The site presented two kinds of chemistry side by side. Its loops carried several arginines and an aspartate, which favor polar partners, while prolines and tyrosines among them offered surfaces for nonpolar packing. The target was a DUF2007 domain-containing protein from Clostridia incertae sedis, and the binder was a nanobody. All structures and effects described here came from computation, not experiment.

Target sequence: MLYCPRCSLLAEGTCPQCGGKVREPRENDPVLFARTDALHAAMLEPLLEEEQIPSSRGATVGAAFAMDGGMPMEEIRLYVPYGAYARALELLETIEGAPADEP

Starting nanobody: QVQLVESGGGSVQAGGSLRLSCAASGNTDDVVGMGWFRQGPGKEREGVASIGLRPGLPYYTDSVKGRFTISQDNAKNTIYLQMNSLKPEDTAMYFCAGQDYDDEFGMSPPNYSYWGRGTQVTVSS

The predicted pose of the binder on its target:
């Protein structure tokens, strides 16, 4: 697993967003772990805070639309330090029933 | 090769405001983050604020939270530091800095590969 420091994304070879260079992720690297809505973000952020995992919202960018019923919806992007990434994903799973190792 | 050029420094009275600018040029595609550092008389250079350029993630040292705002131009390659409610202890040489792909994320000088010449900010009591 590699890391795009320009986009703050985990990657397998090159960055899936910008196609740029990648490197080994480091403990303090901010990593995108969730693209979600305001309701789920409001549920996740207190859980992260309770475990003393710092989190941040990225700026809204031009890819921040999703057409659902013909209305655009704001996308919330959440970031955590790479050292907390695996735990942040577990917390995300408890809210969304995420498919980690489940069939 | 990346060049960083600061502007906007100067002298103000305590409580005043200044806006610093930093323009990056050269191989700017290699720049993944930018930030502001400062060095006061007899002190080590310290991080003030930084921003991850693509996600737009700002970070601040505790002493400036709520008073300073880092931002970037939508045209990219330029960041700003809006400094409000300035105090005499904010007096320092302010440096723009940039991170390369291989730099570790952080707010310490070793986390940054590119450096500007600095611009002086002086806050009179």
């Amino acid at each position: 697993m590699l890391y795009c420091p320009r986009c703050s994304l985990l990657a397998e070879g090159t960055c899936p967003q910008c196609g740029g260079k990648v490197r080994e992720p480091r403990e303090n690297d901010p990593v995108l772990f969730a693209r979600t809505d305001a309701l789920h973000a409001a549920m996740l952020e207190p859980l992260l805070e309770e475990e003393q995992i710092p989190s941040s919202r990225g700026a809204t960018v031009g890819a921040a639309f999703a057409m659902d019923g013909g209305m655009p919806m704001e996308e919330i992007r959440l970031y955590v330090p790479y050292g907390a990434y695996a735990r942040a994903l577990e917390l995300l799973e408890t809210i969304e029933g995420a498919p980690a190792d489940e069939p | 090769q990346v060049q960083l050029v600061e502007s906007g420094g100067g002298s103000v009275q305590a409580g005043g405001s200044l806006r610093l600018s930093c323009a990056a040029s050269g191989n700017t595609d290699d720049v993944v983050g930018m930030g502001w550092f400062r060095q006061g008389p007899g002190k080590e250079r310290e991080g003030v604020a930084s921003i991850g350029l693509r996600p737009g993630l700002p970070y601040y040292t505790d002493s400036v939270k709520g008073r300073f705002t880092i931002s970037q131009d939508n045209a990219k390659n330029t960041i700003y530091l809006q400094m409000n409610s300035l105090k005499p202890e904010d007096t320092a040489m302010y440096f723009c800095a940039g991170q390369d792909y291989d730099d570790e994320f952080g707010m310490s000088p070793p986390n940054y590969s590119y450096w500007g010449r600095g611009t002086q900010v002086t806050v009179s009591s």

Numbering is sequential along each chain. At the start, the binder's CDR1 lay against target Pro5 and Arg6, CDR2 stretched from Arg6 to Ser56, Ala59 and Tyr79, and CDR3 ran from Pro5 across Arg23 and Arg26 to Pro30. Each variant was compared with the template, the best design up to that point.

The first variant was D30N+L57I. Binder Asp30 in CDR1 had grazed target Arg6 and Lys21, and Leu57 in CDR2 had packed against target Pro30, Ser56 and Tyr79. With both substitutions, the complex was predicted to form more readily, and this became the template. Asn30 only brushed Lys21, Ile57 kept Ser56 and Tyr79, and binder Asp103 gained a backbone hydrogen bond to target Arg26. That bond may have helped, but neither substitution could be credited separately.

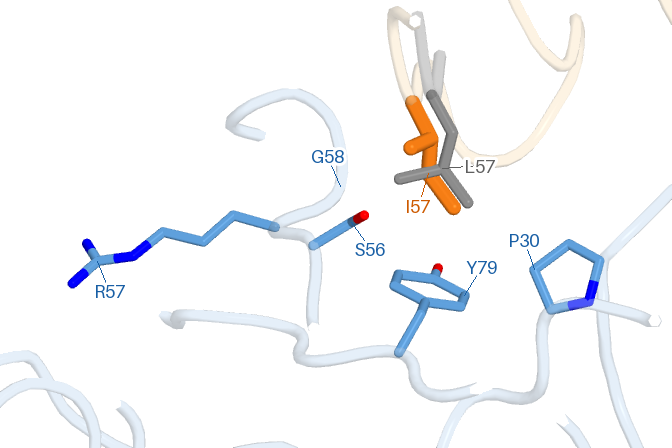
L57I beside target Pro30, Ser56 and Tyr79, with the old side chain gray, the new one orange and target residues blue. Only one of the repeated predictions is pictured each time, with dashes for its possible hydrogen bonds; the description keeps to bonds found in a majority of the models.

D103L+E104G removed two acids from CDR3, where Asp103 made its backbone bond to target Arg26 and Glu104 lightly touched the same residue. Predicted binding worsened sharply. No reliable placement on the target emerged, perhaps because the loop had lost negative charge beside an arginine.

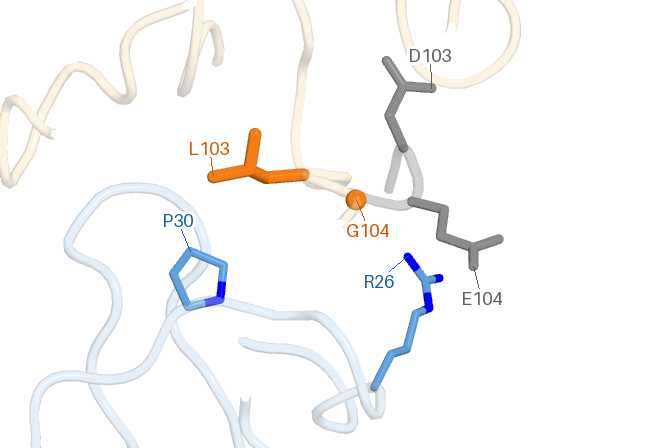
D103L+E104G overlaid on the template's pose, near target Arg26 and Pro30.

I57H+F105M altered binder Ile57, on target Ser56 and Tyr79, and CDR3 Phe105, on target Asn28 and Pro30. Placed in the template, the pair shifted predicted binding unfavorably. His57 left Tyr79 and only skimmed target residues 57 to 59, while Met105 lay on target Pro5, Asp29 and Pro30. New hydrogen bonds from CDR1 apparently did not make up for the disturbed packing.

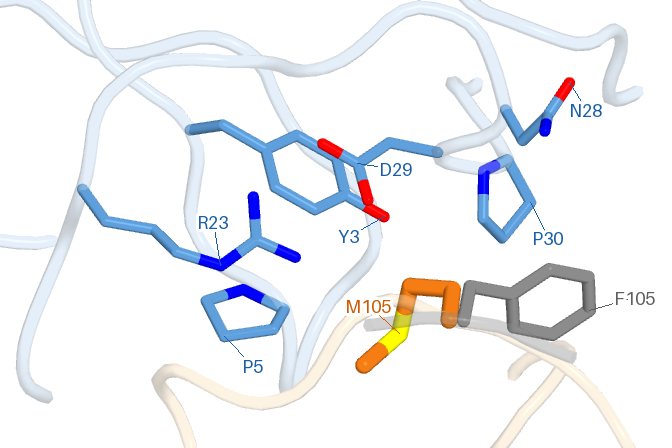
F105M among target Pro5, Asn28, Asp29 and Pro30.

D103L was then tried alone, replacing the aspartate whose backbone bonded to target Arg26. As far as predicted binding went, it was strongly detrimental. Again the nanobody found no dependable pose, so this substitution was enough to do the damage without E104G. Since leucine can make the same backbone bond, the aspartate probably contributed through charge or loop shape.

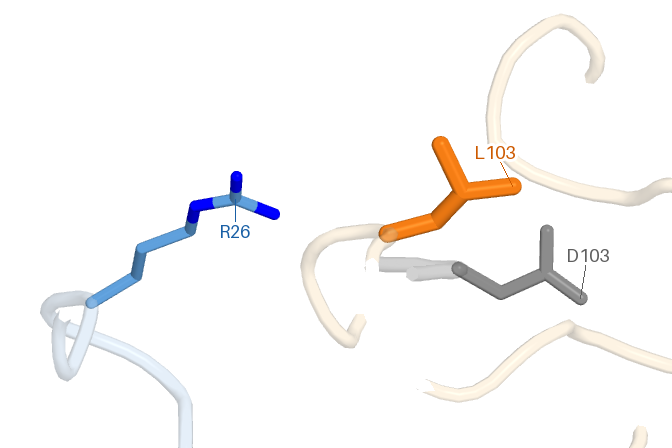
D103L next to target Arg26.

F105Y added a hydroxyl to the binder ring resting on target Asn28 and Pro30. The complex was predicted to form about as readily, and the template was kept. Tyr105 held both contacts, suggesting that the ring did the work and the hydroxyl was merely tolerated.

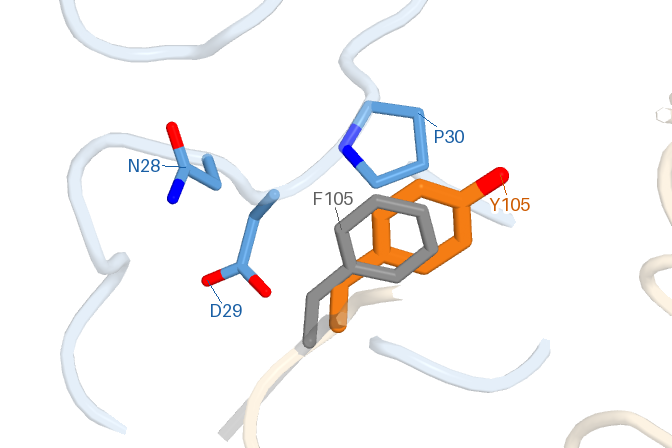
F105Y with target Asn28, Asp29 and Pro30.

Y101E+S108G changed CDR3 Tyr101, which packed against target Pro5 and Lys21 and bonded through its backbone to Arg23, and Ser108, which had no lasting contact. Predicted binding held, and the pair was not adopted. Glu101 stayed on Pro5 and formed a salt bridge with target Arg6, but lost the Lys21 and Arg23 contacts, plausibly an even trade. Gly108 remained clear of the target.

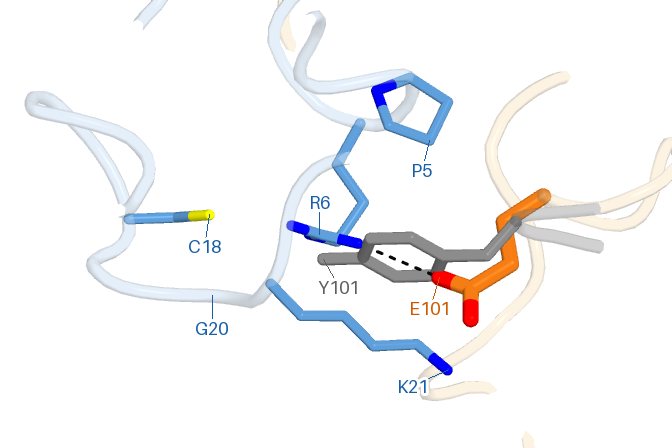
Y101E near target Pro5, Arg6 and Lys21.

Y59E replaced a CDR2 tyrosine that only grazed target Pro30 and Ser56. In the template, it moved predicted binding far in the unfavorable direction. Glu59 made no persistent contact. Such light contacts hardly explained so large a loss; the ring may have supported CDR2 or covered the edge of the interface.

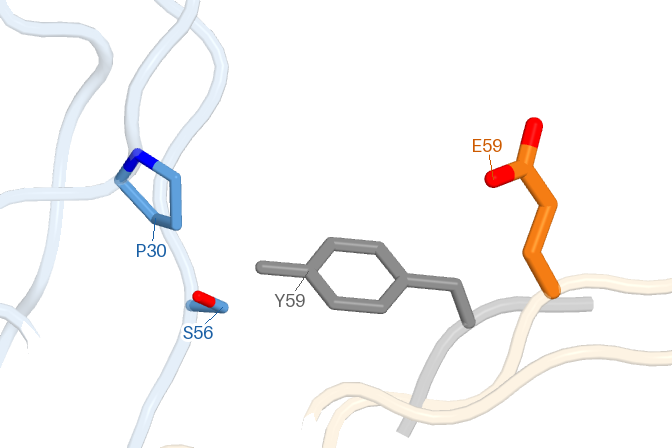
Y59E with target Pro30 and Ser56.

G52R+E104G put a long side chain at CDR2 Gly52, which had no stable contact, and removed that of Glu104, which brushed target Arg26. For predicted binding the combination was neutral, and the template stood. Arg52 hydrogen-bonded to target Tyr3, formed a salt bridge with target Asp29 and packed against Pro30, though it came near the like charge of Arg23. That repulsion, or the change at binder position 104, could have offset the new contacts.

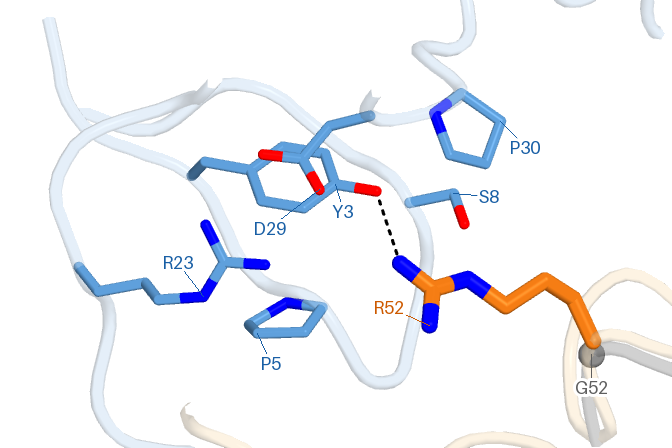
G52R among target Tyr3, Arg23, Asp29 and Pro30.

Y59G removed the binder ring at the margin of target Pro30 and Ser56 altogether. The complex was predicted to form less readily. Gly59 had no regular contact with the target. With both replacements faring poorly, the tyrosine itself appeared useful, and an acid seemed more costly there than an empty space.

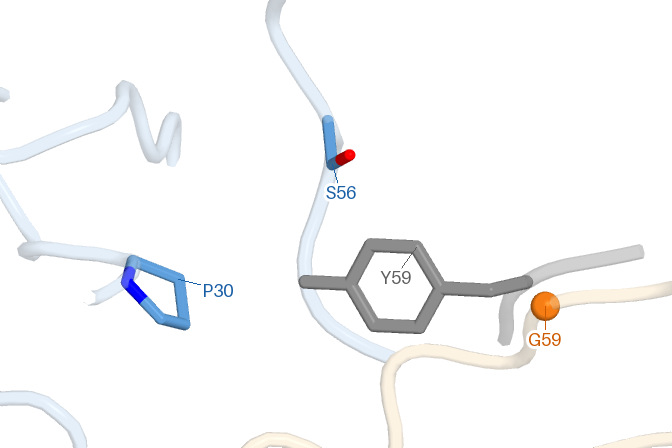
Y59G beside target Pro30 and Ser56.

P58Y replaced a CDR2 proline that made no consistent contact. Binding was computed to stay about level, so the template was unchanged. Tyr58 just reached target Ala59, binder Gly56 gained a backbone bond to that residue, and Ile57 picked up target Pro30. These additions brought no evident benefit, and position 58 looked permissive.

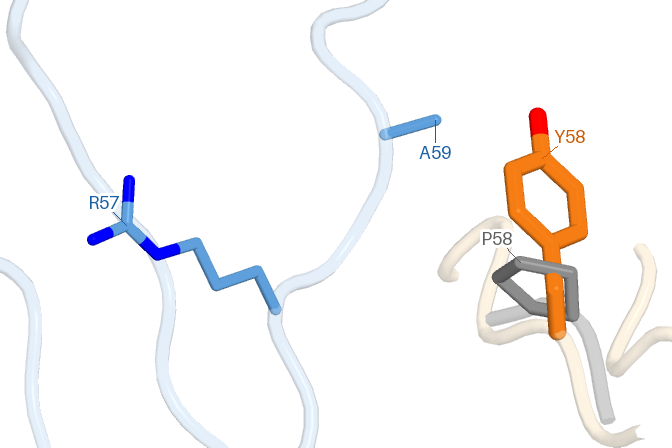
P58Y near target Arg57 and Ala59.

R54S+M107L changed CDR2 Arg54, which packed against target Arg6 and Cys7 despite the like charge, and CDR3 Met107, which stood off the target. Introduced into the template, they shifted predicted binding unfavorably. Ser54 kept only Cys7, and Leu107 still made no contact. The long arginine's packing may have outweighed its repulsion, although an effect of M107L could not be excluded.

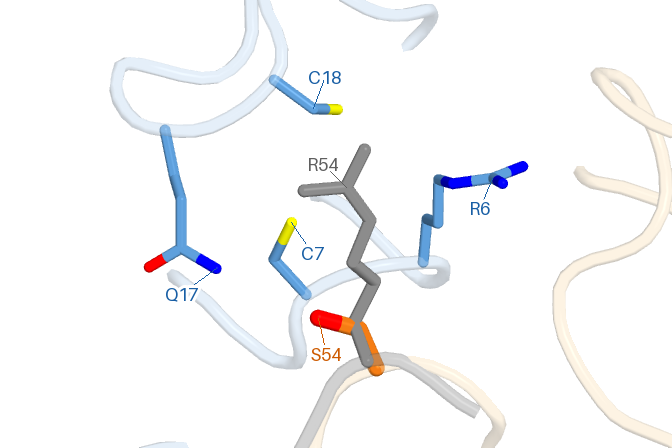
R54S with target Arg6 and Cys7.

G52R was next made alone, at the glycine that had offered the target no steady contact. Where predicted binding was concerned it was beneficial, and the variant became the template. Arg52 hydrogen-bonded to target Tyr3 and the backbone of Pro5 and packed against Pro30, still close to Arg23. It seemed to fill unused space with a group able to donate several hydrogen bonds. Comparison with the earlier pair suggested that E104G had cancelled this gain.

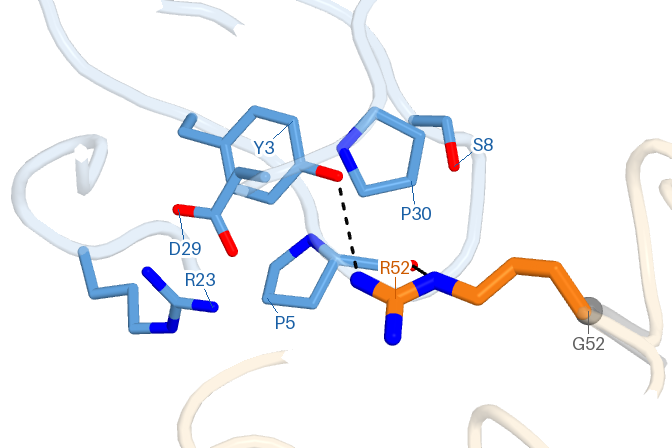
G52R among target Tyr3, Pro5, Arg23 and Pro30.

D103T+F105D changed binder Asp103, now only in light contact with target Arg23 and Arg26, and Phe105, on target Asn28 and Pro30. The complex was predicted to form far less readily. No credible pose was obtained. Either substitution could have been responsible, since one removed an aspartate already found sensitive and the other put an acid in place of a ring, near target Asp29.

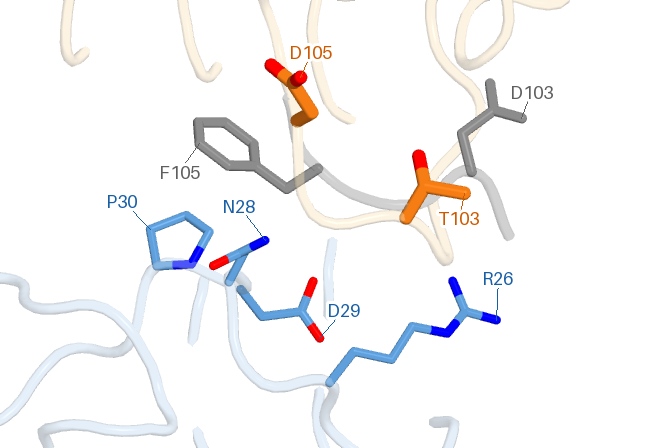
D103T+F105D overlaid on the template's pose, near target Arg26, Asn28, Asp29 and Pro30.

V32F+I57D altered CDR1 Val32, which sat against target Pro5 and Arg6, and Ile57, against target Tyr79. Modelled binding deteriorated greatly. The variant had no well-defined position on the target. Phenylalanine may have crowded the valine's space, and aspartate would be a poor nonpolar partner for Tyr79, but the two effects were not separated.

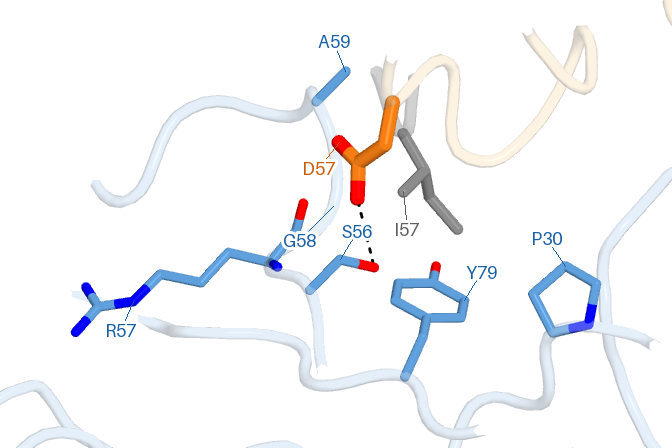
I57D near target Pro30, Ser56 and Tyr79.

D103L was repeated with Arg52 present, where Asp103 only brushed target Arg23 and Arg26. In this template it shifted predicted binding very unfavorably. A pose was obtained, with Leu103 bonded through its backbone to Arg23. However, binder Arg52 exchanged its bonds to target Tyr3 and Pro5 for a salt bridge with target Asp29, and Phe105 lost Asn28. This spread of changes suggested that Asp103 helped set how the loops sat on the target.

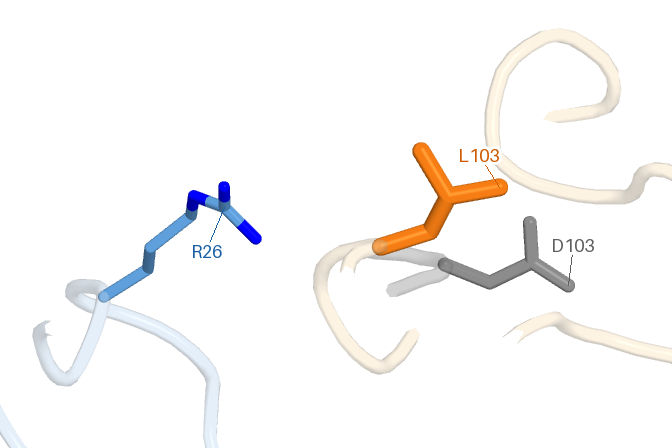
D103L beside target Arg26.

D29S+G56D changed the binder's own Asp29, whose backbone bonded to target Arg6, and CDR2 Gly56, which skirted target Arg57, Gly58 and Ala59. For predicted binding, the pair was highly detrimental. Ser29 kept the backbone bond, Asp56 packed against Ala59, and further polar contacts appeared elsewhere, so the contacts did not explain the loss. The CDR2 turn may have needed glycine's conformational freedom.

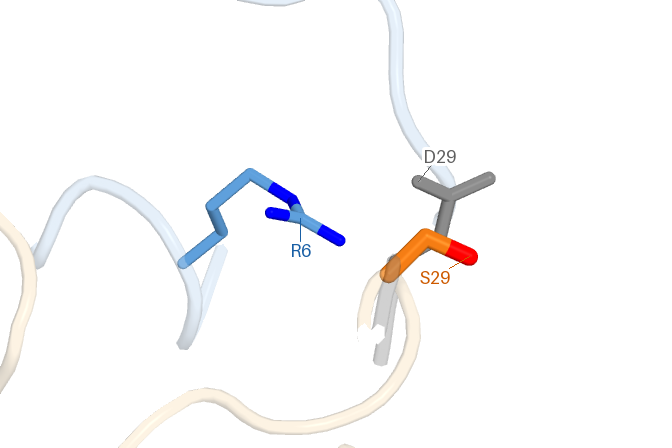
D29S next to target Arg6.

D102W+F105R replaced CDR3 Asp102, bonded through its backbone to target Arg26, and Phe105, on target Asn28 and Pro30. With these substitutions the complex was expected to form much less readily. The nanobody could not be placed with confidence. Removing an acid and adding an arginine beside Arg26 was probably unfavorable, as was losing the phenyl ring on Pro30.

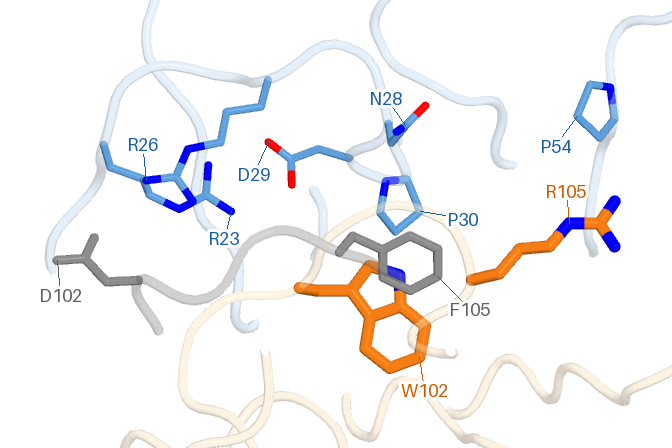
D102W+F105R overlaid on the template's pose, near target Arg23, Arg26, Asn28 and Pro30.

G56H+Y101E changed binder Gly56, at the edge of target residues 57 to 59, and Tyr101, which now packed against target Pro5, Lys21 and Val22 and hydrogen-bonded to Lys21 and Arg23. Predicted binding worsened steeply. His56 packed against target Ala59 and made a backbone bond to it, while Glu101 kept Pro5 and Arg23 and formed a salt bridge with Arg6. Y101E had been tolerated earlier, so suspicion fell on replacing Gly56, though the template and the accompanying substitution both differed.

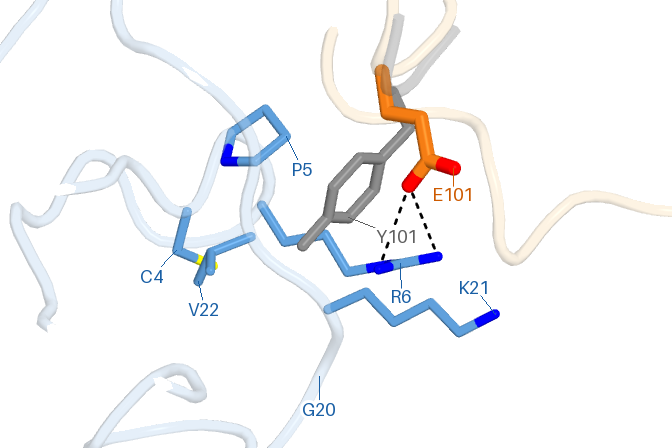
Y101E with target Pro5, Arg6, Lys21 and Val22.

P58E+Y101D altered binder Pro58, now grazing target Arg57, and the same Tyr101, with its contacts to target Pro5 and residues 21 to 23. Placed in the template, the pair shifted predicted binding favorably and was carried forward. Glu58 made no lasting contact. Asp101 gave up Lys21 and Val22 but kept Pro5 and the backbone bond to Arg23, and formed a salt bridge with Arg6; binder Asp29 lost its bond to Arg6. Glutamate had made the same salt bridge without a gain, so the shorter acid may have fitted better, or the added charge of Glu58 may have helped.

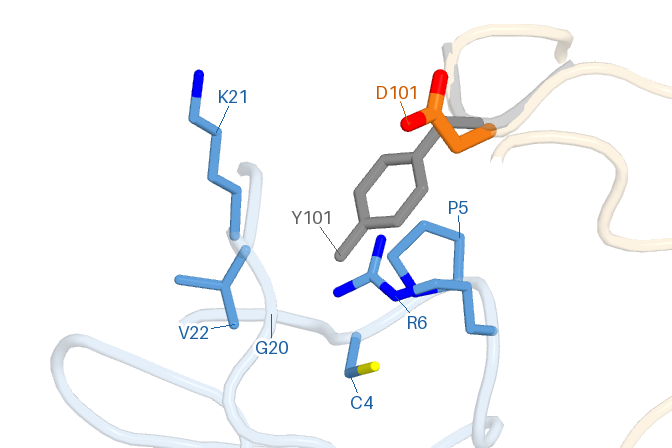
Y101D with target Pro5, Arg6, Lys21 and Val22.

This was the best design overall, carrying D30N+G52R+L57I+P58E+Y101D. It was predicted to bind far better than the starting nanobody, and its interface was modelled with confidence.

Final nanobody: QVQLVESGGGSVQAGGSLRLSCAASGNTDNVVGMGWFRQGPGKEREGVASIRLRPGIEYYTDSVKGRFTISQDNAKNTIYLQMNSLKPEDTAMYFCAGQDDDDEFGMSPPNYSYWGRGTQVTVSS

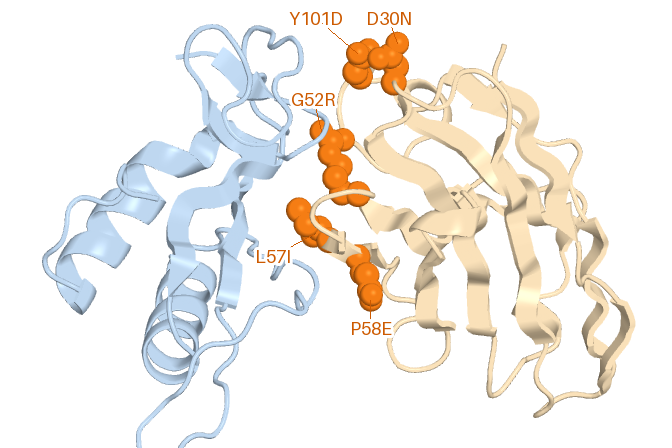
The final complex, with the target pale blue, the binder pale orange and the side chains that differ from the start as orange spheres.

The predictions favored an acidic CDR3 facing the target's arginines. Binder Asp101 paired with Arg6 and Asp102 with Arg26, while Asp103 mattered despite little direct contact. In CDR2 they favored arginine at position 52, reaching target Tyr3, Pro5 and Pro30, the clearest gain from a single substitution. Packing came from binder Val32 on target Pro5 and Arg6, Arg54 on Arg6 and Cys7, Pro55 and an aliphatic residue at 57 on Tyr79, and an aromatic ring at 105 on Asn28 and Pro30. Pro55 also anchored CDR2 through a backbone bond to target Ala59.

The predictions argued most directly against replacing binder Asp103 with leucine, or Tyr59 with glutamate or glycine. On the weaker evidence of paired substitutions, they also disfavored charge at binder positions 57 and 105, bulk at 32, shortening Arg54, and losing Gly56, Asp102 or Glu104. Position 58 was comparatively free to vary, and extra contacts alone were no assurance of better predicted binding.